Biochemist: The target is the ATP-cone domain of the transcriptional repressor NrdR from Thiobacillus denitrificans: PQIVKTNGTREDFSETKLREGFRRALHKRPVSTELVDAAVDRIRQRLLTLGEREVPAREVGELVMTELKKLDKIAYIRFASVYKSFKDPDD

The starting binder is a nanobody: EVQLVESGGGLVQPGGSLTLSCAASGFTLRDSINAWYRQAPGKKRELVAFIFFGFIPEYMDSVKGRFTISRDNAKNSVYLQMNSLRAEDTAVYYCAAAPYATGRISWGQGTLVTVSS

Co-folded model of the target and the binder:
């Protein structure tokens, strides 16, 4: 039902890919399967509420980062730190 | 043990296209944030694009609509499709990966892209 558009291309939205991504990002963090499943479901419902056939990948990414912060602030801070290091890899 | 190897760089005219490839060994790219950086002579290295969860990319503003990052999990490779190339895209392009579990960035050796008439 949902179509995720990545940089001008179309991809089917995959709850499985999203769930696996959270599990990998939360590796060794104290976050239950139930909490991850709830986060994936909230993203899915948010996308359905938008009512659009195509959703930009950037919007999906923002929802992911919001949910990650709710699930585990340490994992979120790690992503934010890596993101900053990517944008400004000083000598 | 852990290696990232870039290929596909070269000389291309303005408006042309190139596809850069980065093959990983010693680790699995899908367990990582995958990125491309570039460094032009006399400038600091800058992020061009990254992708995570296999389908969530982000691009620097100057390359949006022209560059596409993608990943092939079966080949353990990440790609940068570069279209509508401009002289200011001339740089050494580096593949980078940071595992979700550690956040520590690994770098390739780089591949040169020259956009010139």
């Amino acid at each position: 039902p949902q179509i995720v558009k990545t940089n001008g291309t179309r991809e089917d939205f995959s709850e499985t890919k999203l769930r696996e991504g959270f599990r990998r990002a939360l590796h060794k963090r104290p976050v239950s399967t139930e909490l991850v499943d709830a986060a994936v479901d909230r993203i899915r419902q948010r996308l359905l509420t938008l009512g659009e056939r195509e959703v930009p990948a950037r919007e999906v990414g923002e929802l992911v980062m919001t949910e990650l912060k709710k699930l585990d602030k340490i994992a979120y801070i790690r992503f934010a730190s890596v993101y900053k290091s990517f944008k400004d890899p000083d000598d | 043990e852990v290696q990232l190897v870039e290929s596909g760089g070269g000389l291309v005219q303005p408006g042309g296209s190139l596809t850069l490839s980065c093959a990983a060994s010693g680790f699995t790219l899908r367990d990582s944030i995958n990125a491309w950086y570039r460094q032009a002579p006399g400038k600091k290295r800058e992020l061009v694009a990254f992708i995570f969860f296999g389908f969530i990319p982000e691009y620097m503003d100057s390359v949006k609509g022209r560059f596409t990052i993608s990943r092939d999990n079966a080949k353990n490779s990440v790609y940068l499709q570069m279209n509508s190339l401009r002289a200011e895209d001339t740089a050494v392009y580096y593949c980078a990966a940071a595992p979700y579990a550690t956040g520590r960035i690994s770098w390739g050796q780089g591949t040169l892209v020259t956009v010139s008439s």

With each chain numbered sequentially, rather than by an antibody scheme, where do they meet?

Structural biologist: On a largely helical face. In the binder's CDR2 loop, Phe53 lies against target Leu18, Gly21, Phe22, Ala25 and Val64. Binder Ile33, Ala35, Tyr37 and Phe50 cover the target's aromatic Phe79, Tyr83 and Phe86, while binder Asp31 and Glu58 form salt bridges with target Arg24 and Arg58. These structures are computed, so every effect on binding is a prediction, not a measurement.

Biochemist: The first step pairs Arg30Ala in CDR1 with Phe52Ala in CDR2. How does it fare?

Structural biologist: It probably ranks worse, so the start remains the working design. Ala30 replaces a like-charge encounter with target Arg24 by a backbone hydrogen bond. Position 52 trades target Val64 for Phe79, the binder shifts, and its Ile33, Ala35 and Tyr37 lose target Phe86. Removing the ring may unsettle the surrounding packing.

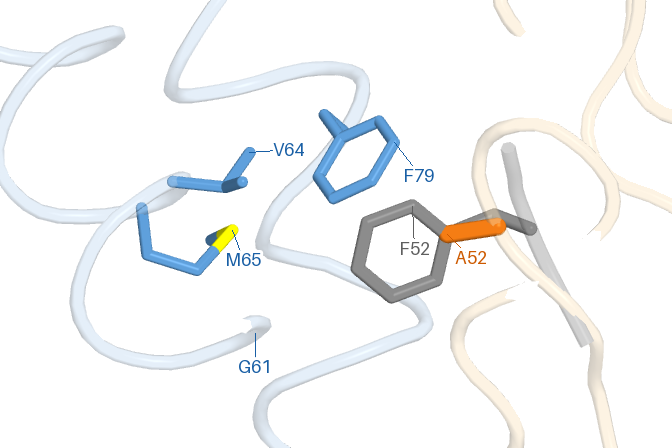
Phe52Ala beside target Val64 and Phe79, with the old side chain gray, the new one orange and target residues blue. Only one of the repeated predictions is pictured each time, with dashes for its possible hydrogen bonds; some don't hold up in repeat predictions, and the text doesn't count them.

Biochemist: What about Arg30Leu with Phe53Trp?

Structural biologist: The ranking hardly moves, and neither is kept. Leu30 rests on target Arg24 without the charge repulsion. Trp53 keeps most of phenylalanine's partners, exchanging target Ala25 for Phe79, so this hydrophobic patch seems to accept a larger ring without rewarding it.

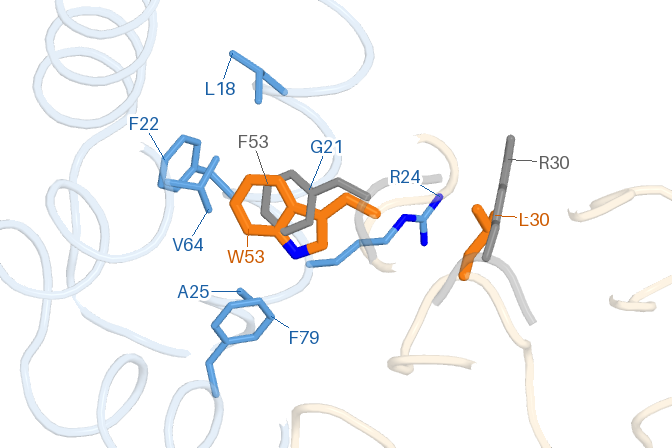
Phe53Trp and Arg30Leu with target Leu18, Phe22, Arg24, Val64 and Phe79.

Biochemist: And Arg30Ala with Ala101Ser in CDR3?

Structural biologist: That ranks about level with the working design, which stays. Ala30 still touches target Arg24, but Ser101 loses alanine's backbone hydrogen bond to target Arg78. Relief of repulsion and a lost bond might cancel, or both might matter little.

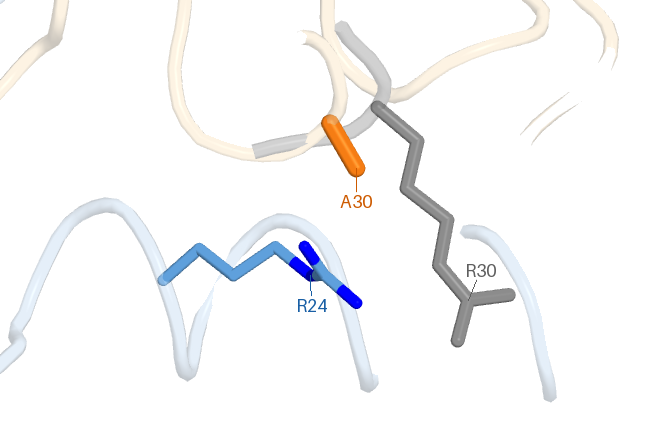
Arg30Ala next to target Arg24.

Biochemist: What comes of Glu58Trp in CDR2 and Gly103Phe in CDR3?

Structural biologist: No appreciable change in rank, and both are set aside. Trp58 gives up the salt bridge to target Arg58 and leans on target Lys87. Phe103 covers target Arg78 and Val82, which glycine only grazes. The added packing may merely repay the lost polar contact.

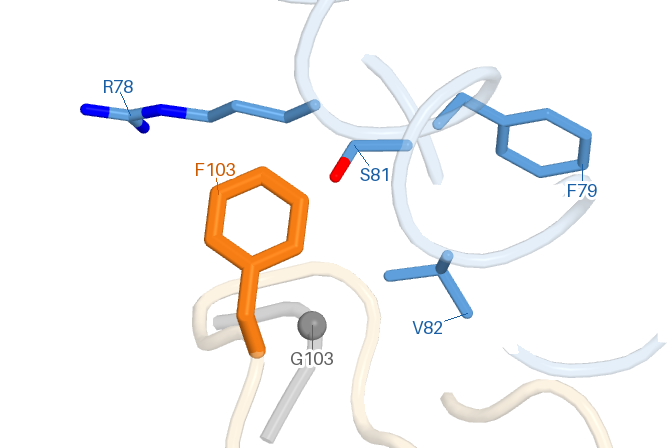
Gly103Phe near target Arg78 and Val82.

Biochemist: How about Thr28Ala in CDR1 with Tyr100Phe in CDR3?

Structural biologist: It ranks about the same, so nothing carries forward. Position 28 has no lasting target contact either way. Phe100 keeps the ring's contacts with target Arg24, Ala25 and Phe79, though the backbone hydrogen bond to target Arg78 goes. Tyrosine's hydroxyl looks dispensable in this pairing.

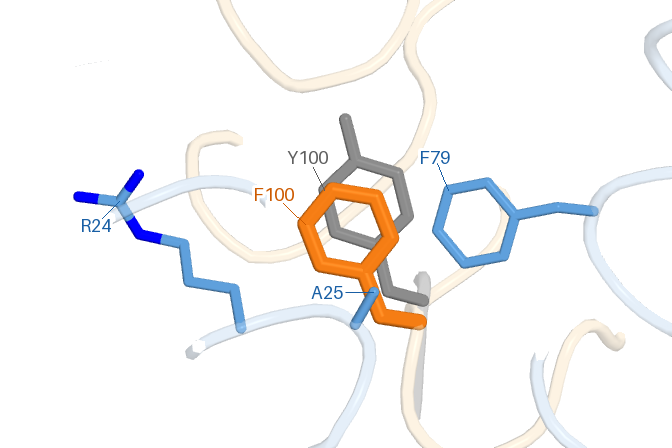
Tyr100Phe with target Arg24, Ala25 and Phe79.

Biochemist: Suppose Tyr100Phe comes with Ala101Ser instead?

Structural biologist: This pair probably ranks worse and is dropped. Phe100 retains its backbone bond to target Arg78 but loses target Ala25, and Ser101 again loses its own bond to that arginine. Each swap is tolerated in another pairing, so two small disturbances of one loop may add up.

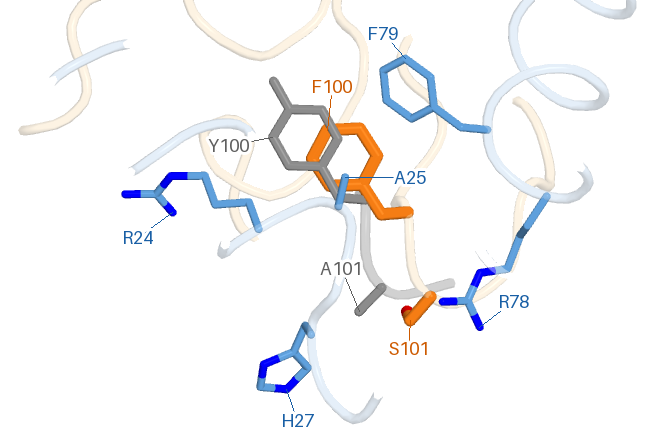
Tyr100Phe and Ala101Ser near target Arg24, Ala25, Arg78 and Phe79.

Biochemist: What do Arg30Lys and Tyr100Glu do?

Structural biologist: The design ranks worse and is discarded. The binder cannot be placed reliably, so I can only reason from the old contacts. Lysine preserves the positive charge that sits near target Arg24, while glutamate replaces a ring lying on target Ala25 and Phe79 with a charge that is costly to bury.

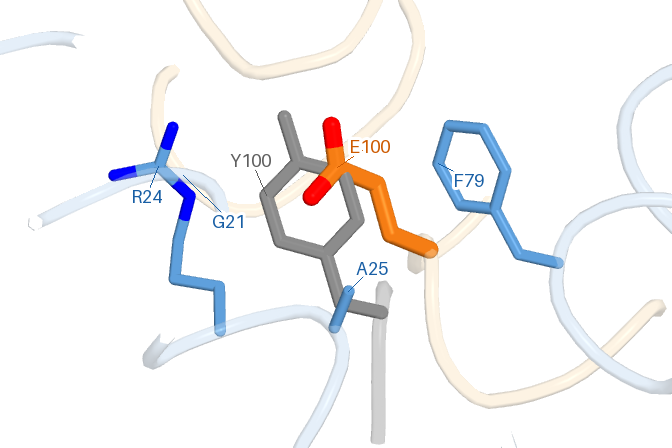
Tyr100Glu with target Arg24, Ala25 and Phe79.

Biochemist: And Asp31Gln in CDR1 with Gly103Ile?

Structural biologist: It also ranks worse, leaving the working design unchanged. There is no dependable arrangement to inspect. Neutral glutamine cannot reproduce aspartate's salt bridge to target Arg24, and branched isoleucine may restrict the loop beside target Arg78 and Val82. Bulk alone is a poor explanation, given the tolerated Phe103.

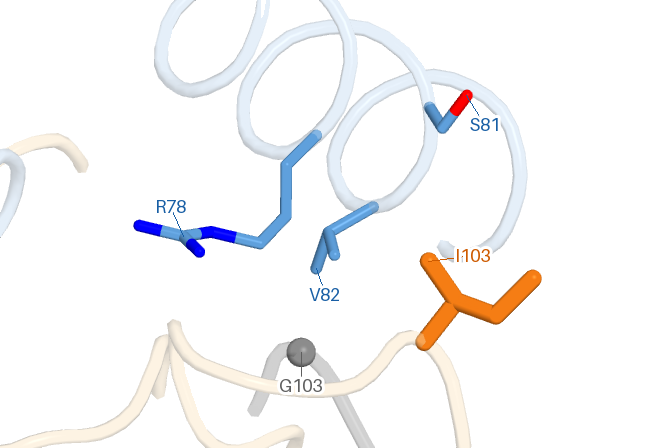
Gly103Ile beside target Arg78, Ser81 and Val82.

Biochemist: What about Arg30Ala with Pro57Ile in CDR2?

Structural biologist: That ranks better, and both swaps enter the working design. Ala30 only brushes target Arg24, removing the close positive pair. Position 57 moves from target Ala57 to Lys5, on a strand, where isoleucine could suit lysine's hydrocarbon stem. Since Arg30Ala brings no gain in its earlier pairings, I suspect Ile57 contributes, but neither is tested alone.

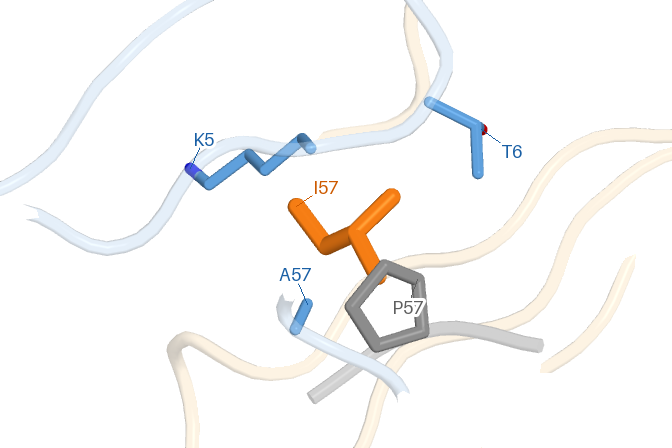
Pro57Ile with target Lys5, Thr6 and Ala57.

Biochemist: From there, how do Phe52Ser and the CDR3 swap Ala98Tyr fare?

Structural biologist: They rank far worse and are not kept. No trustworthy complex emerges. In the working design, Phe52 meets target Phe79 and Tyr83, and Ala98 sits against target Val82 and Phe86. Small, polar serine could leave the first pair uncovered, while tyrosine could crowd the second.

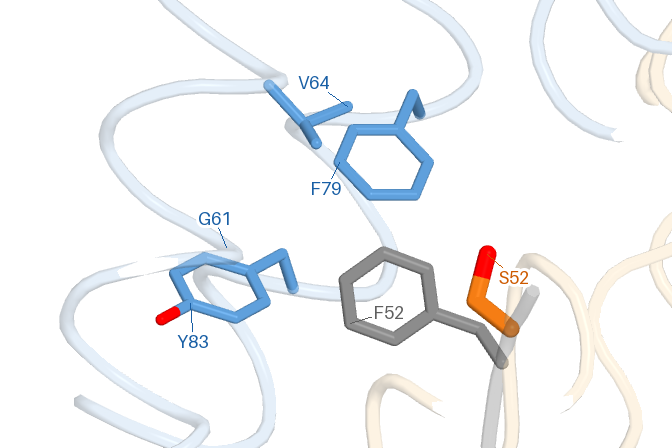
Phe52Ser near target Val64, Phe79 and Tyr83.

Biochemist: And Phe52Val with Phe55Ile, both in CDR2?

Structural biologist: Roughly a tie, so the working design stands. Val52 still reaches target Phe79 and Tyr83, suggesting that a smaller hydrophobic group can do the ring's job. Ile55 holds target Lys17 and Leu18 but lets go of Ile3 and Val60.

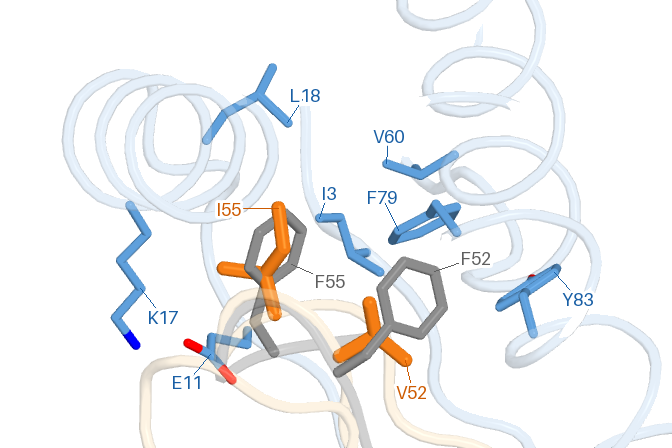
Phe55Ile and Phe52Val with target Lys17, Leu18, Phe79 and Tyr83.

Biochemist: What happens with Ala98Gly and Ile105Thr in CDR3?

Structural biologist: This step ranks better, and both are carried forward. Gly98 largely withdraws from target Val82 and Phe86. Meanwhile Thr105 settles against that same Phe86, whereas isoleucine only skims target Ser85. The smaller residues may let the loop fit around the ring more comfortably, even though binder Ala101 loses its bond to target Arg78.

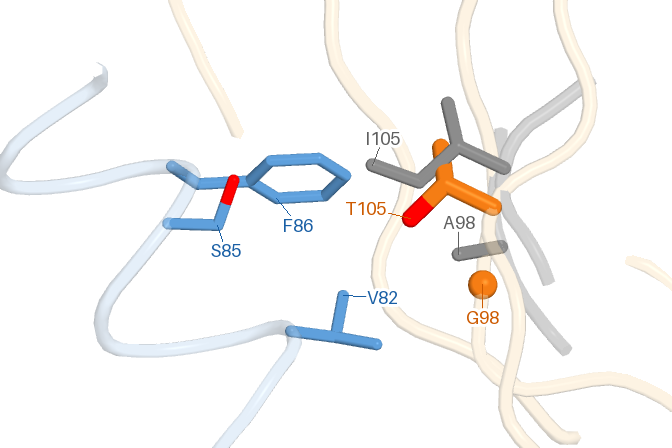
Ala98Gly and Ile105Thr beside target Val82, Ser85 and Phe86.

Biochemist: How does Phe52Val do with Pro99Leu in CDR3?

Structural biologist: The combination ranks better and becomes the working design. Val52 keeps target Phe79 and Tyr83 while shedding Val64 and Met65. Leu99 gives up proline's packing against target Arg78 and Phe79 and scarcely reaches Val82. However, binder Ala101 and Gly103 gain backbone hydrogen bonds to target Arg78 and Ser81. Releasing proline's constraint may allow those bonds, though the credit belongs to the pair.

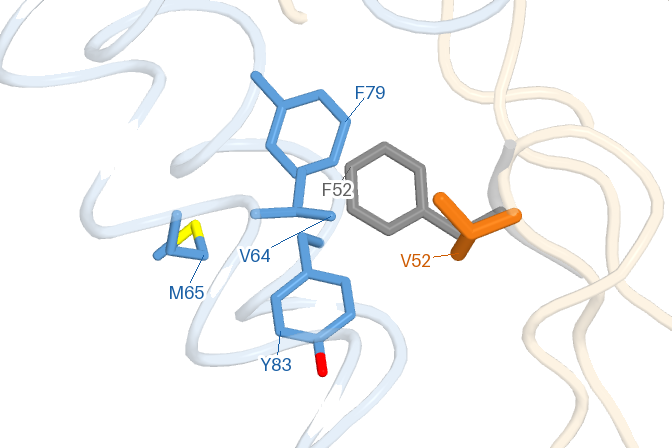
Phe52Val with target Val64, Met65, Phe79 and Tyr83.

Biochemist: What about Gly98Asp and Gly103Asp?

Structural biologist: They rank far worse, so both glycines stay. The binder's placement becomes too uncertain to read. Gly98 lies by target Val82 and Phe86, a nonpolar setting that offers a carboxylate little in return for shedding water. Asp103 might also disturb the backbone bond to target Ser81.

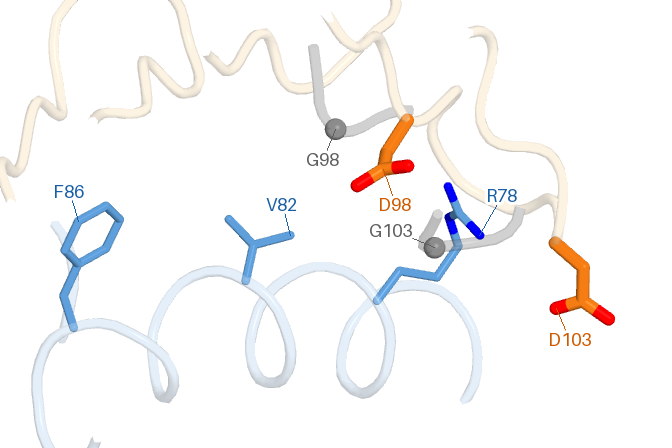
Gly98Asp and Gly103Asp near target Arg78, Val82 and Phe86.

Biochemist: And Phe55Lys with Ile56Thr in CDR2?

Structural biologist: This ranks far worse too, and is dropped. Phe55 covers target Ile3, Lys17 and Leu18. Lysine reaches target Glu11 but abandons both hydrophobic partners and brings its charge close to target Lys17. Thr56 keeps target Ala57 and Val60 while losing Gly61. Poorer nonpolar coverage and repulsion are plausible causes.

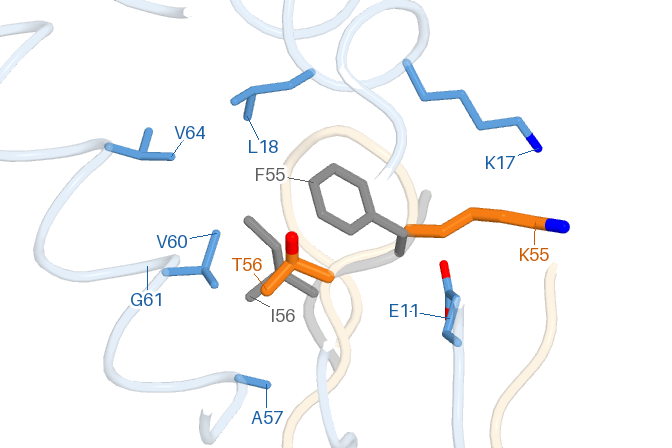
Phe55Lys and Ile56Thr with target Glu11, Lys17, Leu18, Ala57 and Val60.

Biochemist: How about Phe50Ser in CDR2 with Gly103Trp?

Structural biologist: It ranks worse, and neither swap survives. Ser50 loses the ring's contacts with target Tyr83, Phe86 and Lys87 and finds no steady replacement. Trp103 lies against target Ile77 and Arg78, but the backbone bonds from binder positions 101 and 103 disappear. The new packing apparently cannot cover those losses.

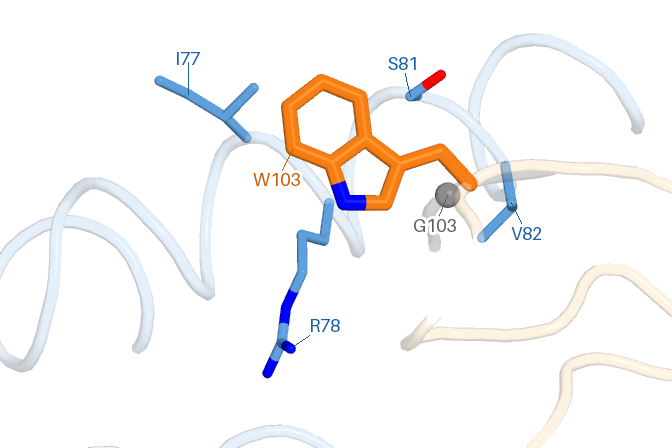
Gly103Trp beside target Ile77, Arg78 and Ser81.

Biochemist: What do Ile57Glu and Thr105Tyr give?

Structural biologist: A design that ranks worse and is set aside. Glu57 leaves target Lys5 for Thr6, forming no salt bridge, and binder Tyr59 and Lys64 lose target Asn7. Tyr105 keeps target Phe86 and adds hydrogen bonds to target Ser85 and the Ser81 backbone. Those gains look favorable, so the cost may lie around position 57, but the contacts don't settle it.

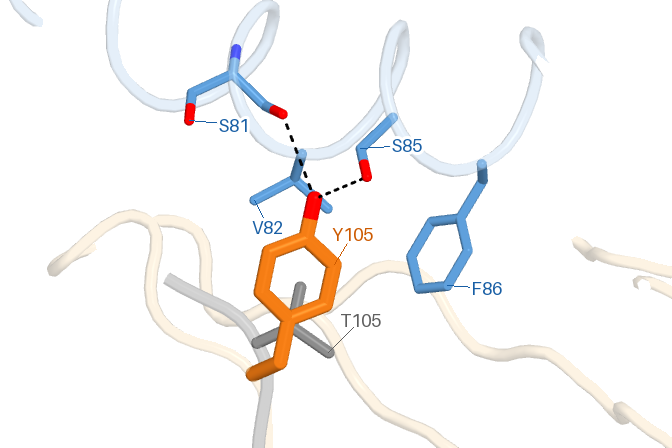
Thr105Tyr with target Ser81, Ser85 and Phe86.

Biochemist: And Phe50Asp with Ala101Asp?

Structural biologist: The rank is essentially unchanged, so the working design stays. Asp50 exchanges aromatic packing for a salt bridge with target Lys87, and Asp101 preserves the backbone bond to target Arg78. Unlike serine, aspartate at 50 finds a partner, which may compensate for the missing ring.

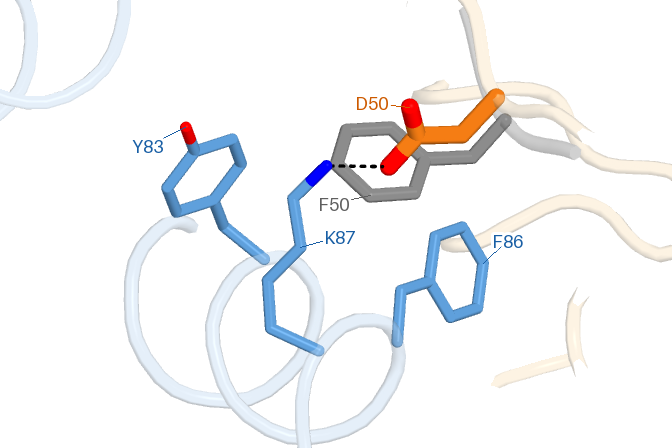
Phe50Asp near target Tyr83, Phe86 and Lys87.

Biochemist: Which design comes out best overall?

Structural biologist: The one carrying Arg30Ala, Phe52Val, Pro57Ile, Ala98Gly, Pro99Leu and Ile105Thr. It ranks far better than the start, with moderate confidence in its predicted interface. Its sequence is: EVQLVESGGGLVQPGGSLTLSCAASGFTLADSINAWYRQAPGKKRELVAFIVFGFIIEYMDSVKGRFTISRDNAKNSVYLQMNSLRAEDTAVYYCAAGLYATGRTSWGQGTLVTVSS

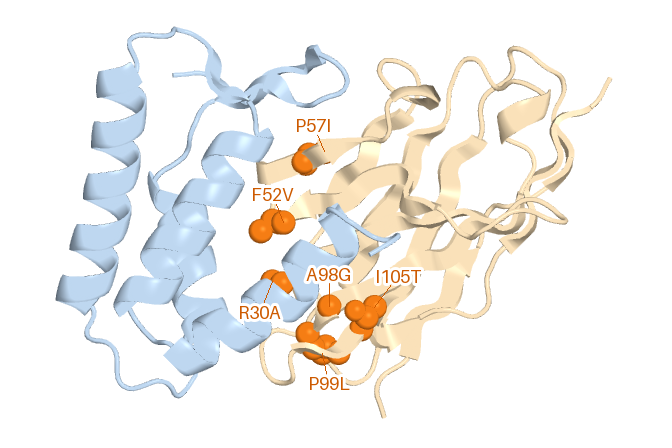
The whole final complex, with the target pale blue, the binder pale orange and side chains that differ from the start as orange spheres.

Biochemist: So what does this target want from a binder?

Structural biologist: The predictions favor hydrophobic coverage of two neighboring patches. Binder Phe53, Phe55 and Ile56 cover the area around target Leu18, Phe22, Val60 and Val64, with tryptophan tolerated at 53 and isoleucine at 55. Binder Ile33, Ala35, Tyr37, Phe50, Val52 and Thr105 cover target Phe79, Tyr83 and Phe86.

Around that core, they favor a binder with a small neutral residue at 30, an acid at 31 facing target Arg24, isoleucine at 57 against target Lys5, and an aromatic ring at 100. The preferred CDR3 is tiny at 98, has leucine at 99, and offers backbone hydrogen bonds to target Arg78 and Ser81.

Because the swaps come in pairs, the cautions are inferences. The predictions discourage alanine or serine at binder position 52, bulk or charge at 98, lysine at 55 alongside threonine at 56, and glutamate at 57 or 100. A new charge looks most acceptable where it finds a partner, as binder Asp50 does with target Lys87.